# A nanobody on the surface of an mRNA interferase

The surface this nanobody covers on its target, an mRNA interferase from Pseudomonadota, is made mostly of strands and loops. It offers nonpolar side chains to lean on, charged ones to pair with, and backbone groups available for hydrogen bonds. All structures and effects on binding described here come from a structure prediction model, not a laboratory test.

Target sequence: MGEADGFPAASERPVRTKRGDIVLCADGRGDYTSKPRPVVIVQNSDYLDGLESVTICPMTSVLSAASVRVRIRANAATGLKEPSDVETDKITTVRVSRLTAKVGEIADKDIVKINHALRIWLDL

Starting nanobody: QLQLVESGGGLVQAGGSMRLSCAASGSISNYLMGWHRQAPGKQRELVAAIYGDGTFYDDSVKGRFTISRDNTKNTVYLQMNSLKVEDTAVYYCARLDITSDEYDYWGQGTQVTVSS

Backbone model:
């Protein structure tokens, strides 16, 4: 592509996020590659600007009693329609360009639980 | 039961433009709306999605396609510019549930054919 593009890119600004935000992510490998899915941002917010990737934990409405999974309520603050578990055991890094929109936030008390679950999972 | 009806597809020469519309029989507010496409012999793939003010585009269409919505008309649009032969596919509109697949609704699709 050698010609100047005089059109504004059909650009989207990166989703502006912070740790604890629930966002839709289109980079879901495995069973759900056909639509964006909710994930929680677990990356330190101080490092979210200027990077092309972001560390997240997926969420699932297939609930389990595992202690490393953190149950999140469905309500207006979370933006979830069904109770969901944060899968800390599936922590991963995705491209920021795969994030679509913020749908809600994890409550502070549940962030504490996620922090604890991450320390257990990662032996920290 | 929600119905989604796509329109605006057809034949277009490479480099051209086309706008697809998706009229919903019910509310699209506060739902994830998506455009997917399926080329012959390939799996259906996400092209663009919109939720609230946030948008997503597959890398193959970024800079060329724009998704938008009009919540008062329950309509989603896909503006496709600088079309390429590889954009040839059946394009589907969807209203997607972000937590489960049980309440995903799909249109019947509209054919887009890009000729060289």

Numbering is sequential along each chain and follows no antibody convention. At the start, Tyr51 in the binder's CDR2 loop rests on target Leu24, Ala101 and Val103, while CDR3 gathers hydrogen bonds and salt bridges around target Lys35, Arg37 and Ser61. Each round alters the current lead, the best design so far, and its changes are carried forward only if the variant takes over that role.

## CDR2 and CDR3 across the strands

Round 1 combines Y31D, Y51F and G54S, and the complex is predicted to be far weaker than the starting one. Binder Tyr31 and Gly54 only graze the target beforehand, while Tyr51 occupies the nonpolar patch. The variant cannot be placed reliably, so no new contacts show which change is responsible.

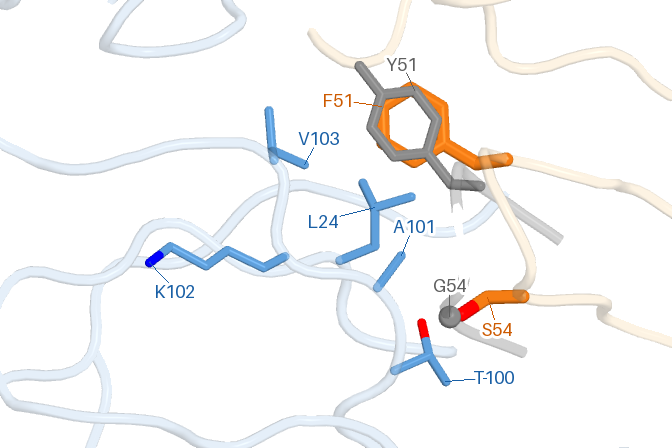
Y51F and G54S near target Leu24, Thr100, Ala101 and Val103, with old side chains gray, new ones orange and target residues blue. Here and below, any dashes link polar atoms that lie close in one sampled model; some don't hold up in repeat predictions, and the text doesn't count them.

Round 2 makes D97H alone, which shows improved predicted binding and becomes the current lead. Binder His97 keeps the backbone hydrogen bond to target Lys35 and also leans on target Glu82, which plausibly suits a histidine better than another acid. As the pose shifts, binder Phe56 gains target Pro36 and binder Thr99 gains target Pro38, although some framework contacts are lost.

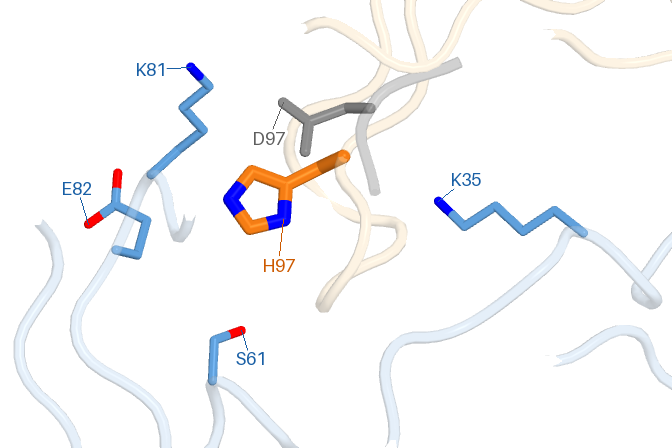
D97H with target Lys35, Ser61, Lys81 and Glu82.

Round 3 brings N30G, Y51F and T99L, with an unfavorable computed effect on binding. Binder Gly30 lacks the backbone hydrogen bond that Asn30 makes to target Lys81. Phenylalanine covers the same patch as tyrosine, and binder Leu99 reaches target Met59 and Ser84. The lost bond or the bulkier, hydroxyl-free leucine could account for the decline.

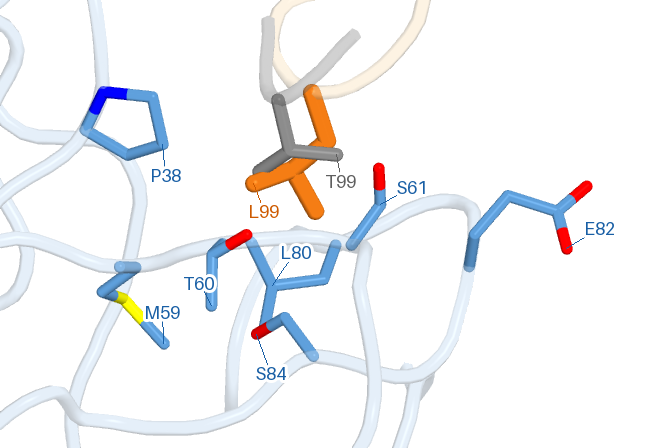
T99L among target Pro38, Met59, Ser61 and Ser84.

Round 4 pairs Y51F with H97E, and the modelled consequence is a large loss. No dependable pose emerges. Since binder Phe51 is compatible with a pose in round 3, suspicion falls on Glu97, an acid where histidine meets target Glu82. Charge may not be the whole explanation, because the starting design docks with aspartate there.

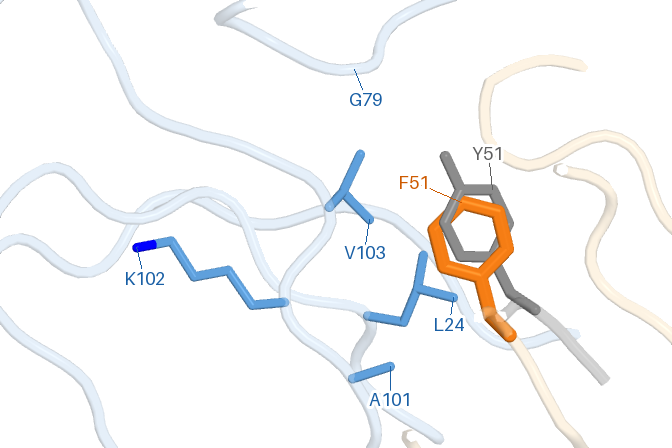
Y51F beside target Leu24, Ala101 and Val103.

Round 5 takes Y51F with T99L, and predicted affinity diminishes. Binder Leu99 spreads across target Pro38, Met59, Thr60, Ser61 and Ser84, but the pose moves: binder Asn30 loses its bond to target Lys81, and binder Phe56 leaves target Pro36. Extra local packing seems to come at the expense of fit elsewhere.

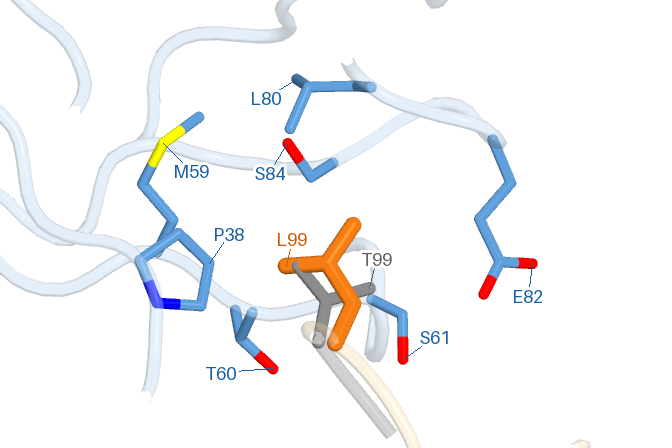
T99L with target Pro38, Met59, Thr60, Ser61 and Ser84.

Round 6 joins Y51F to Y103P, which boosts predicted binding, and both enter the current lead. Binder Phe51 keeps the tyrosine's partners, and neither Tyr103 nor Pro103 touches the target steadily. CDR3 nevertheless rearranges, gaining backbone hydrogen bonds to target Lys35 and Arg37 while giving up one to Ser61, a salt bridge to Lys35 and packing on Val103. Proline restricts the backbone, so it may act through the shape of the loop.

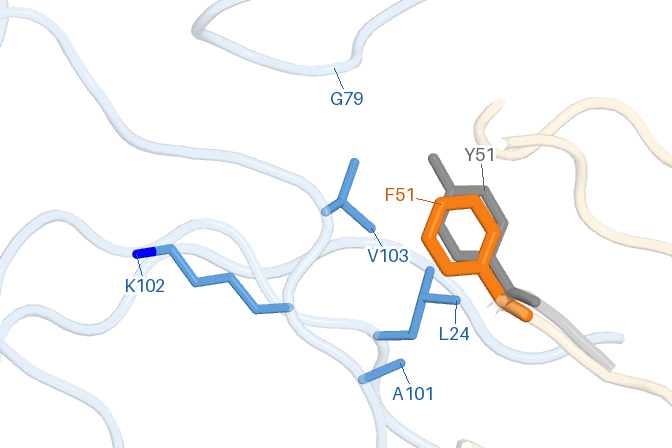
Y51F with target Leu24, Gly79, Ala101 and Val103.

## Around the target's Lys35 and Lys81

Round 7 introduces S29T, F51Y and I98Q, giving a complex predicted to bind more tightly, and all three are carried forward. Binder Gln98 retains the backbone bond to target Lys35, hydrogen bonds to the backbone of target Gly79 and Lys81, and lies against Leu80 and Lys81 in that loop. An amide can satisfy backbone groups as isoleucine cannot, making this the likeliest source of the gain. Binder Thr29 has no steady contact, and the restored Tyr51 covers target Leu24 and Val103.

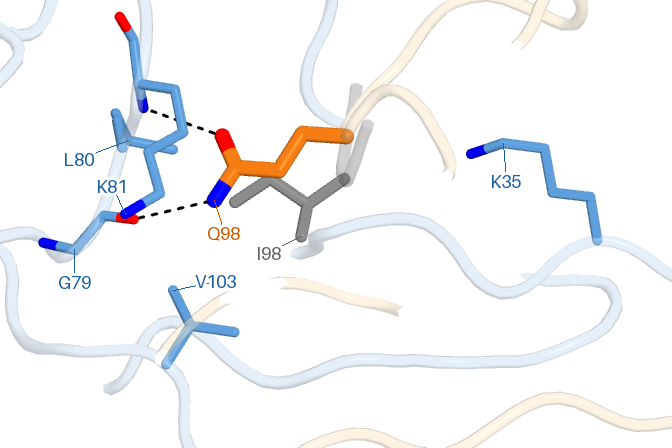
I98Q with target Lys35, Gly79, Leu80 and Lys81.

Round 8, with N30R and L32D, shows greatly reduced predicted binding. Binder Asp32 forms a salt bridge with target Lys35, but binder Arg30 puts a positive charge beside target Lys81 in place of a backbone hydrogen bond. The pose shifts, and packing is lost at binder Leu46, Ala49 and Tyr51. Repulsion and displacement probably outweigh the new ion pair.

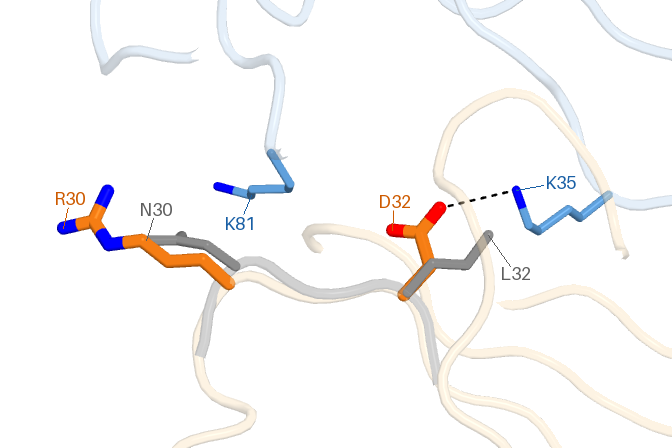
L32D and N30R near target Lys35 and Lys81, with the old binder laid onto the new pose.

Round 9 combines D53Y, F56L and D101I, and the computed effect is strongly unfavorable. In the current lead, binder Phe56 spans target Leu24, Ala26, Pro36 and Thr100, binder Asp101 pairs with target Arg37, and binder Asp53 has no steady partner. The variant has no trustworthy pose, perhaps because a broad ring and a salt bridge disappear together.

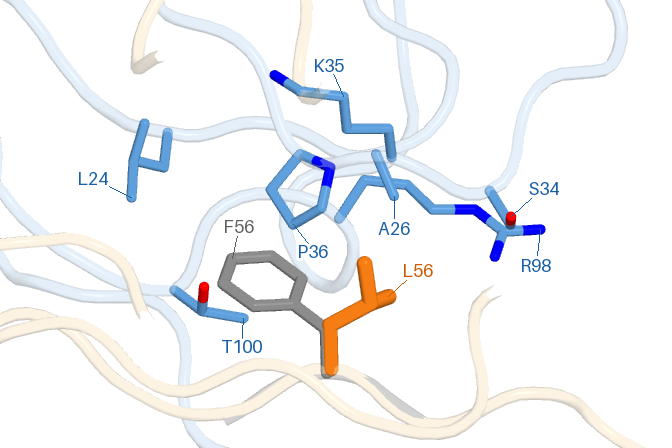
F56L near target Leu24, Ala26, Pro36 and Thr100, with the variant laid onto the earlier pose.

Round 10 makes Y31D, D53G and Q98I, for a large modelled loss. Binder Ile98 finds target Pro38 but gives up the hydrogen bonds to target Gly79 and Lys81. Binder Asp31 only brushes Lys81, where the tyrosine lies against it, and binder position 53 stays out of steady contact. Two holds on one target loop loosen at once, which likely explains the result.

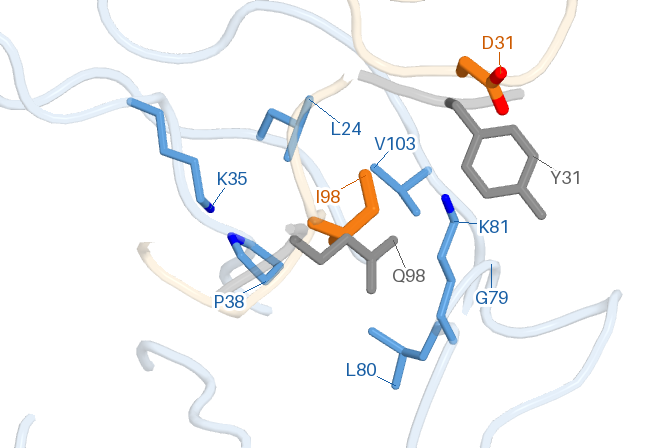
Q98I and Y31D with target Lys35, Pro38, Gly79 and Lys81.

Round 11 applies Y51F, Q98I and P103A, and expected affinity falls sharply. Binder Phe51 still covers the nonpolar patch and binder Ala103 has no steady contact, but the glutamine's bonds to target Gly79 and Lys81 vanish again. Losing the proline may also loosen CDR3.

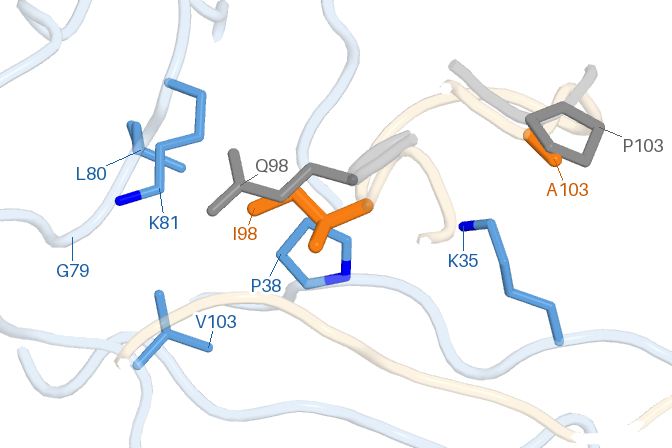
Q98I and P103A with target Pro38, Gly79, Leu80 and Lys81.

Round 12 combines N30G, Q98I and P103Y, which greatly reduces predicted binding. Binder Ile98 settles on target Leu24, Pro38 and Val103, while binder positions 30 and 98 both lose their hydrogen bonds to target Lys81. All three variants that restore isoleucine fare badly, suggesting that nonpolar packing cannot replace the glutamine's bonds, though none isolates that change.

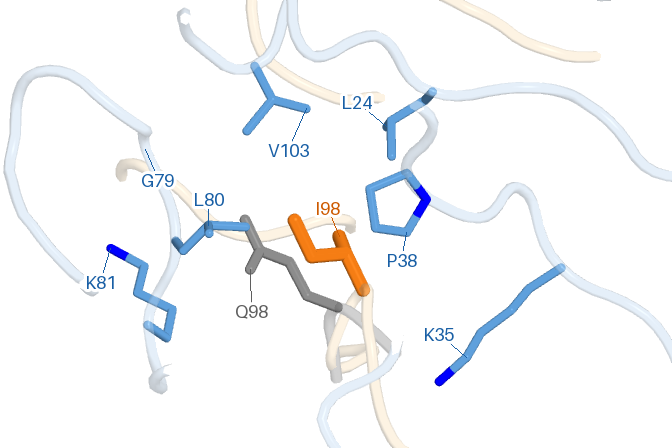
Q98I among target Leu24, Pro38, Lys81 and Val103.

## CDR2 and the charged margins

Round 13 makes I50F alone, and the complex is predicted to bind far less tightly. Binder Ile50 has no steady target contact and the variant cannot be confidently placed, so contacts do not explain the result. A bulky ring might disturb the nanobody's own packing between Ala49 and Tyr51, both of which touch the target.

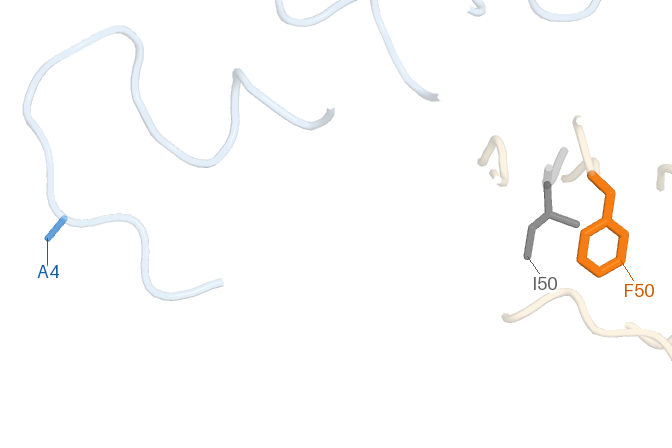
I50F with target Ala4.

Round 14, with N30I, S100I and D101M, shows much weaker modelled binding and no reliable pose. Three polar binder residues become nonpolar: Asn30, which bonds to target Lys81; Ser100, which skims target Lys35 and Arg37; and Asp101, which pairs with that arginine. Greasy side chains are probably poor partners for these positive charges.

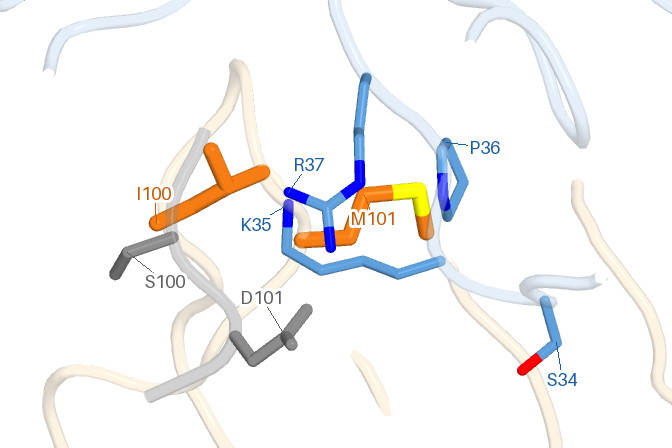
D101M and S100I near target Lys35 and Arg37, with the variant laid onto the earlier pose.

Round 15 brings Y31Q, T55H and H97E, with a strongly unfavorable computed effect. In the current lead, binder Tyr31 leans on target Lys81, binder Thr55 is peripheral, and binder His97 hydrogen bonds to target Glu82. As in round 4, a glutamate variant finds no secure pose, consistent with repulsion from Glu82, although the other changes may contribute.

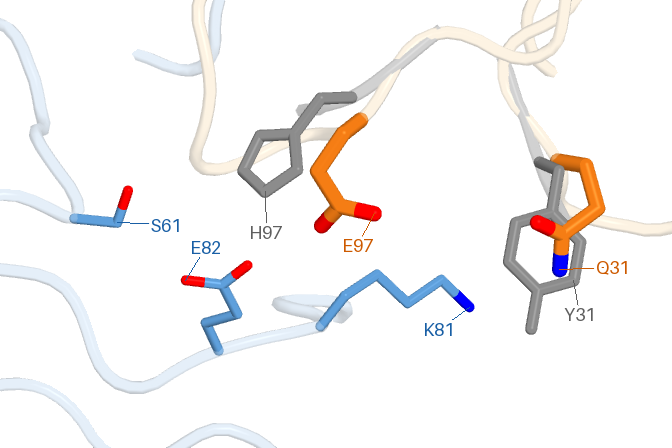
H97E and Y31Q near target Ser61, Lys81 and Glu82, with the variant laid onto the earlier pose.

Round 16 combines Y31R, L32H and S100P, and the predicted consequence is a large loss. Binder Leu32 and Ser100 make only glancing contacts beforehand, and the variant's placement is uncertain. Arginine in place of binder Tyr31 could repel target Lys81, and a proline at this point could distort CDR3.

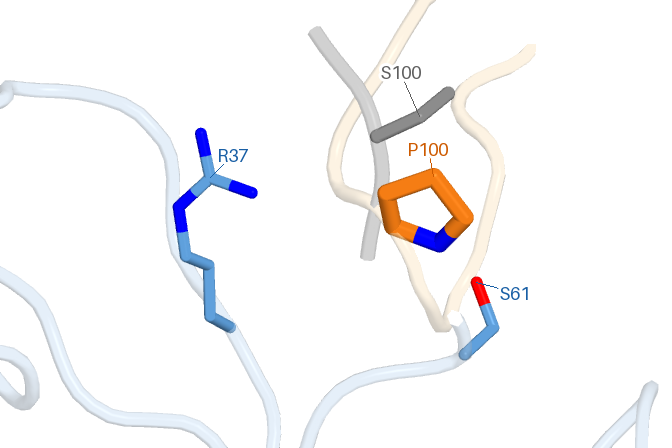
S100P near target Arg37 and Ser61, with the variant laid onto the earlier pose.

Round 17 makes N30D alone, and predicted affinity is about the same, so the current lead keeps Asn30. Binder Asp30 has nearly the same shape and preserves the backbone hydrogen bond to target Lys81. No salt bridge appears, which may be why the added charge brings no clear benefit.

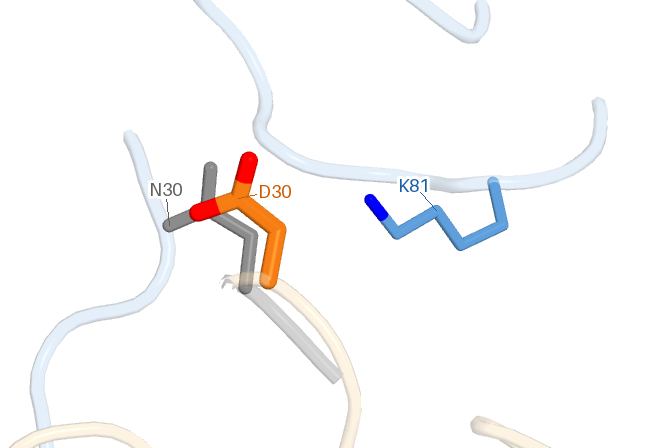
N30D beside target Lys81.

Round 18 applies A49S, T55P and Y57G, which reduces predicted binding. Binder Ala49 sits against target Pro36, whereas the more polar serine scarcely reaches it in the shifted pose. Binder positions 55 and 57 have little or no contact either way, so proline and glycine may act by altering the CDR2 backbone.

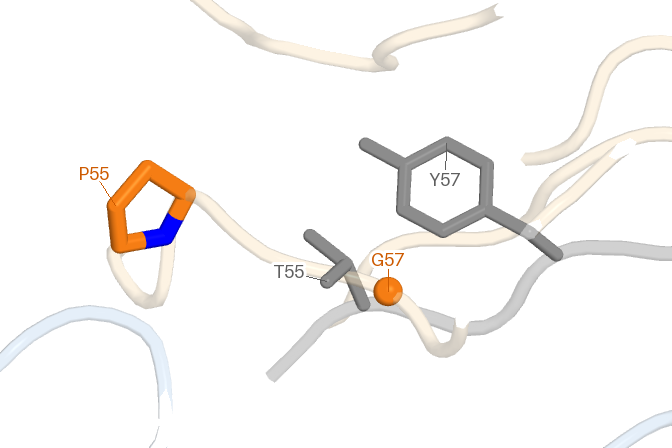
T55P and Y57G, with the old binder laid onto the new pose and no target residue close enough to draw.

Round 19 pairs Y31Q with D101Y, and the complex is expected to be far weaker. The changes remove the binder's ring against target Lys81 and its carboxylate opposite target Arg37. Either loss could matter, and there is no credible new pose to help distinguish them.

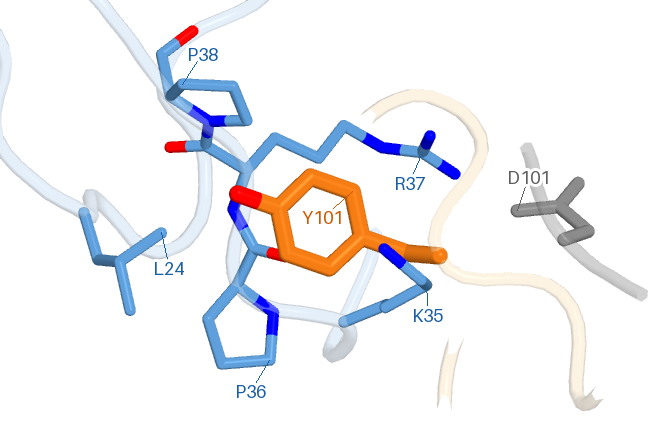
D101Y near target Lys35, Pro36, Arg37 and Pro38, with the variant laid onto the earlier pose.

## The interface as a whole

The best design overall comes from round 7. It differs from the start by S29T, D97H, I98Q and Y103P, has a confidently modelled interface, and is predicted to bind far better.

Final nanobody: QLQLVESGGGLVQAGGSMRLSCAASGSITNYLMGWHRQAPGKQRELVAAIYGDGTFYDDSVKGRFTISRDNTKNTVYLQMNSLKVEDTAVYYCARLHQTSDEPDYWGQGTQVTVSS

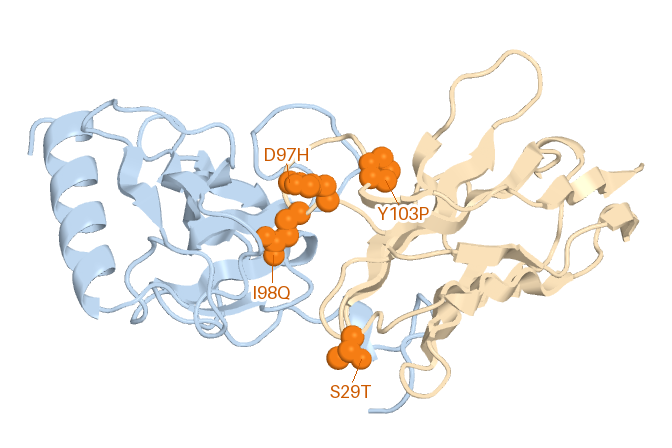
The whole final complex, with the target pale blue, the binder pale orange and side chains that differ from the start as orange spheres.

The predictions favor a polar CDR3 whose backbone bonds to target Lys35 and Arg37. Within it, they favor histidine at 97 facing target Glu82, glutamine at 98 reaching the backbone of target Gly79 and Lys81, a compact threonine at 99 bonding to target Ser61, and an acid at 101 opposite target Arg37. Proline at binder position 103 may support this arrangement indirectly.

Around that loop, the preferred contacts are largely aromatic or nonpolar: binder Tyr51 on target Leu24 and Val103, where phenylalanine also fits; binder Phe56 and Ala49 on target Pro36; and binder Tyr31 against target Lys81. Binder position 30 accepts asparagine or aspartate.

The predictions disfavor positive charges near target Lys81, acids near target Glu82, nonpolar replacements at binder positions 98 to 101, and phenylalanine at binder position 50. Only D97H, I50F and N30D are tested alone, so the other preferences remain inferences from combined changes.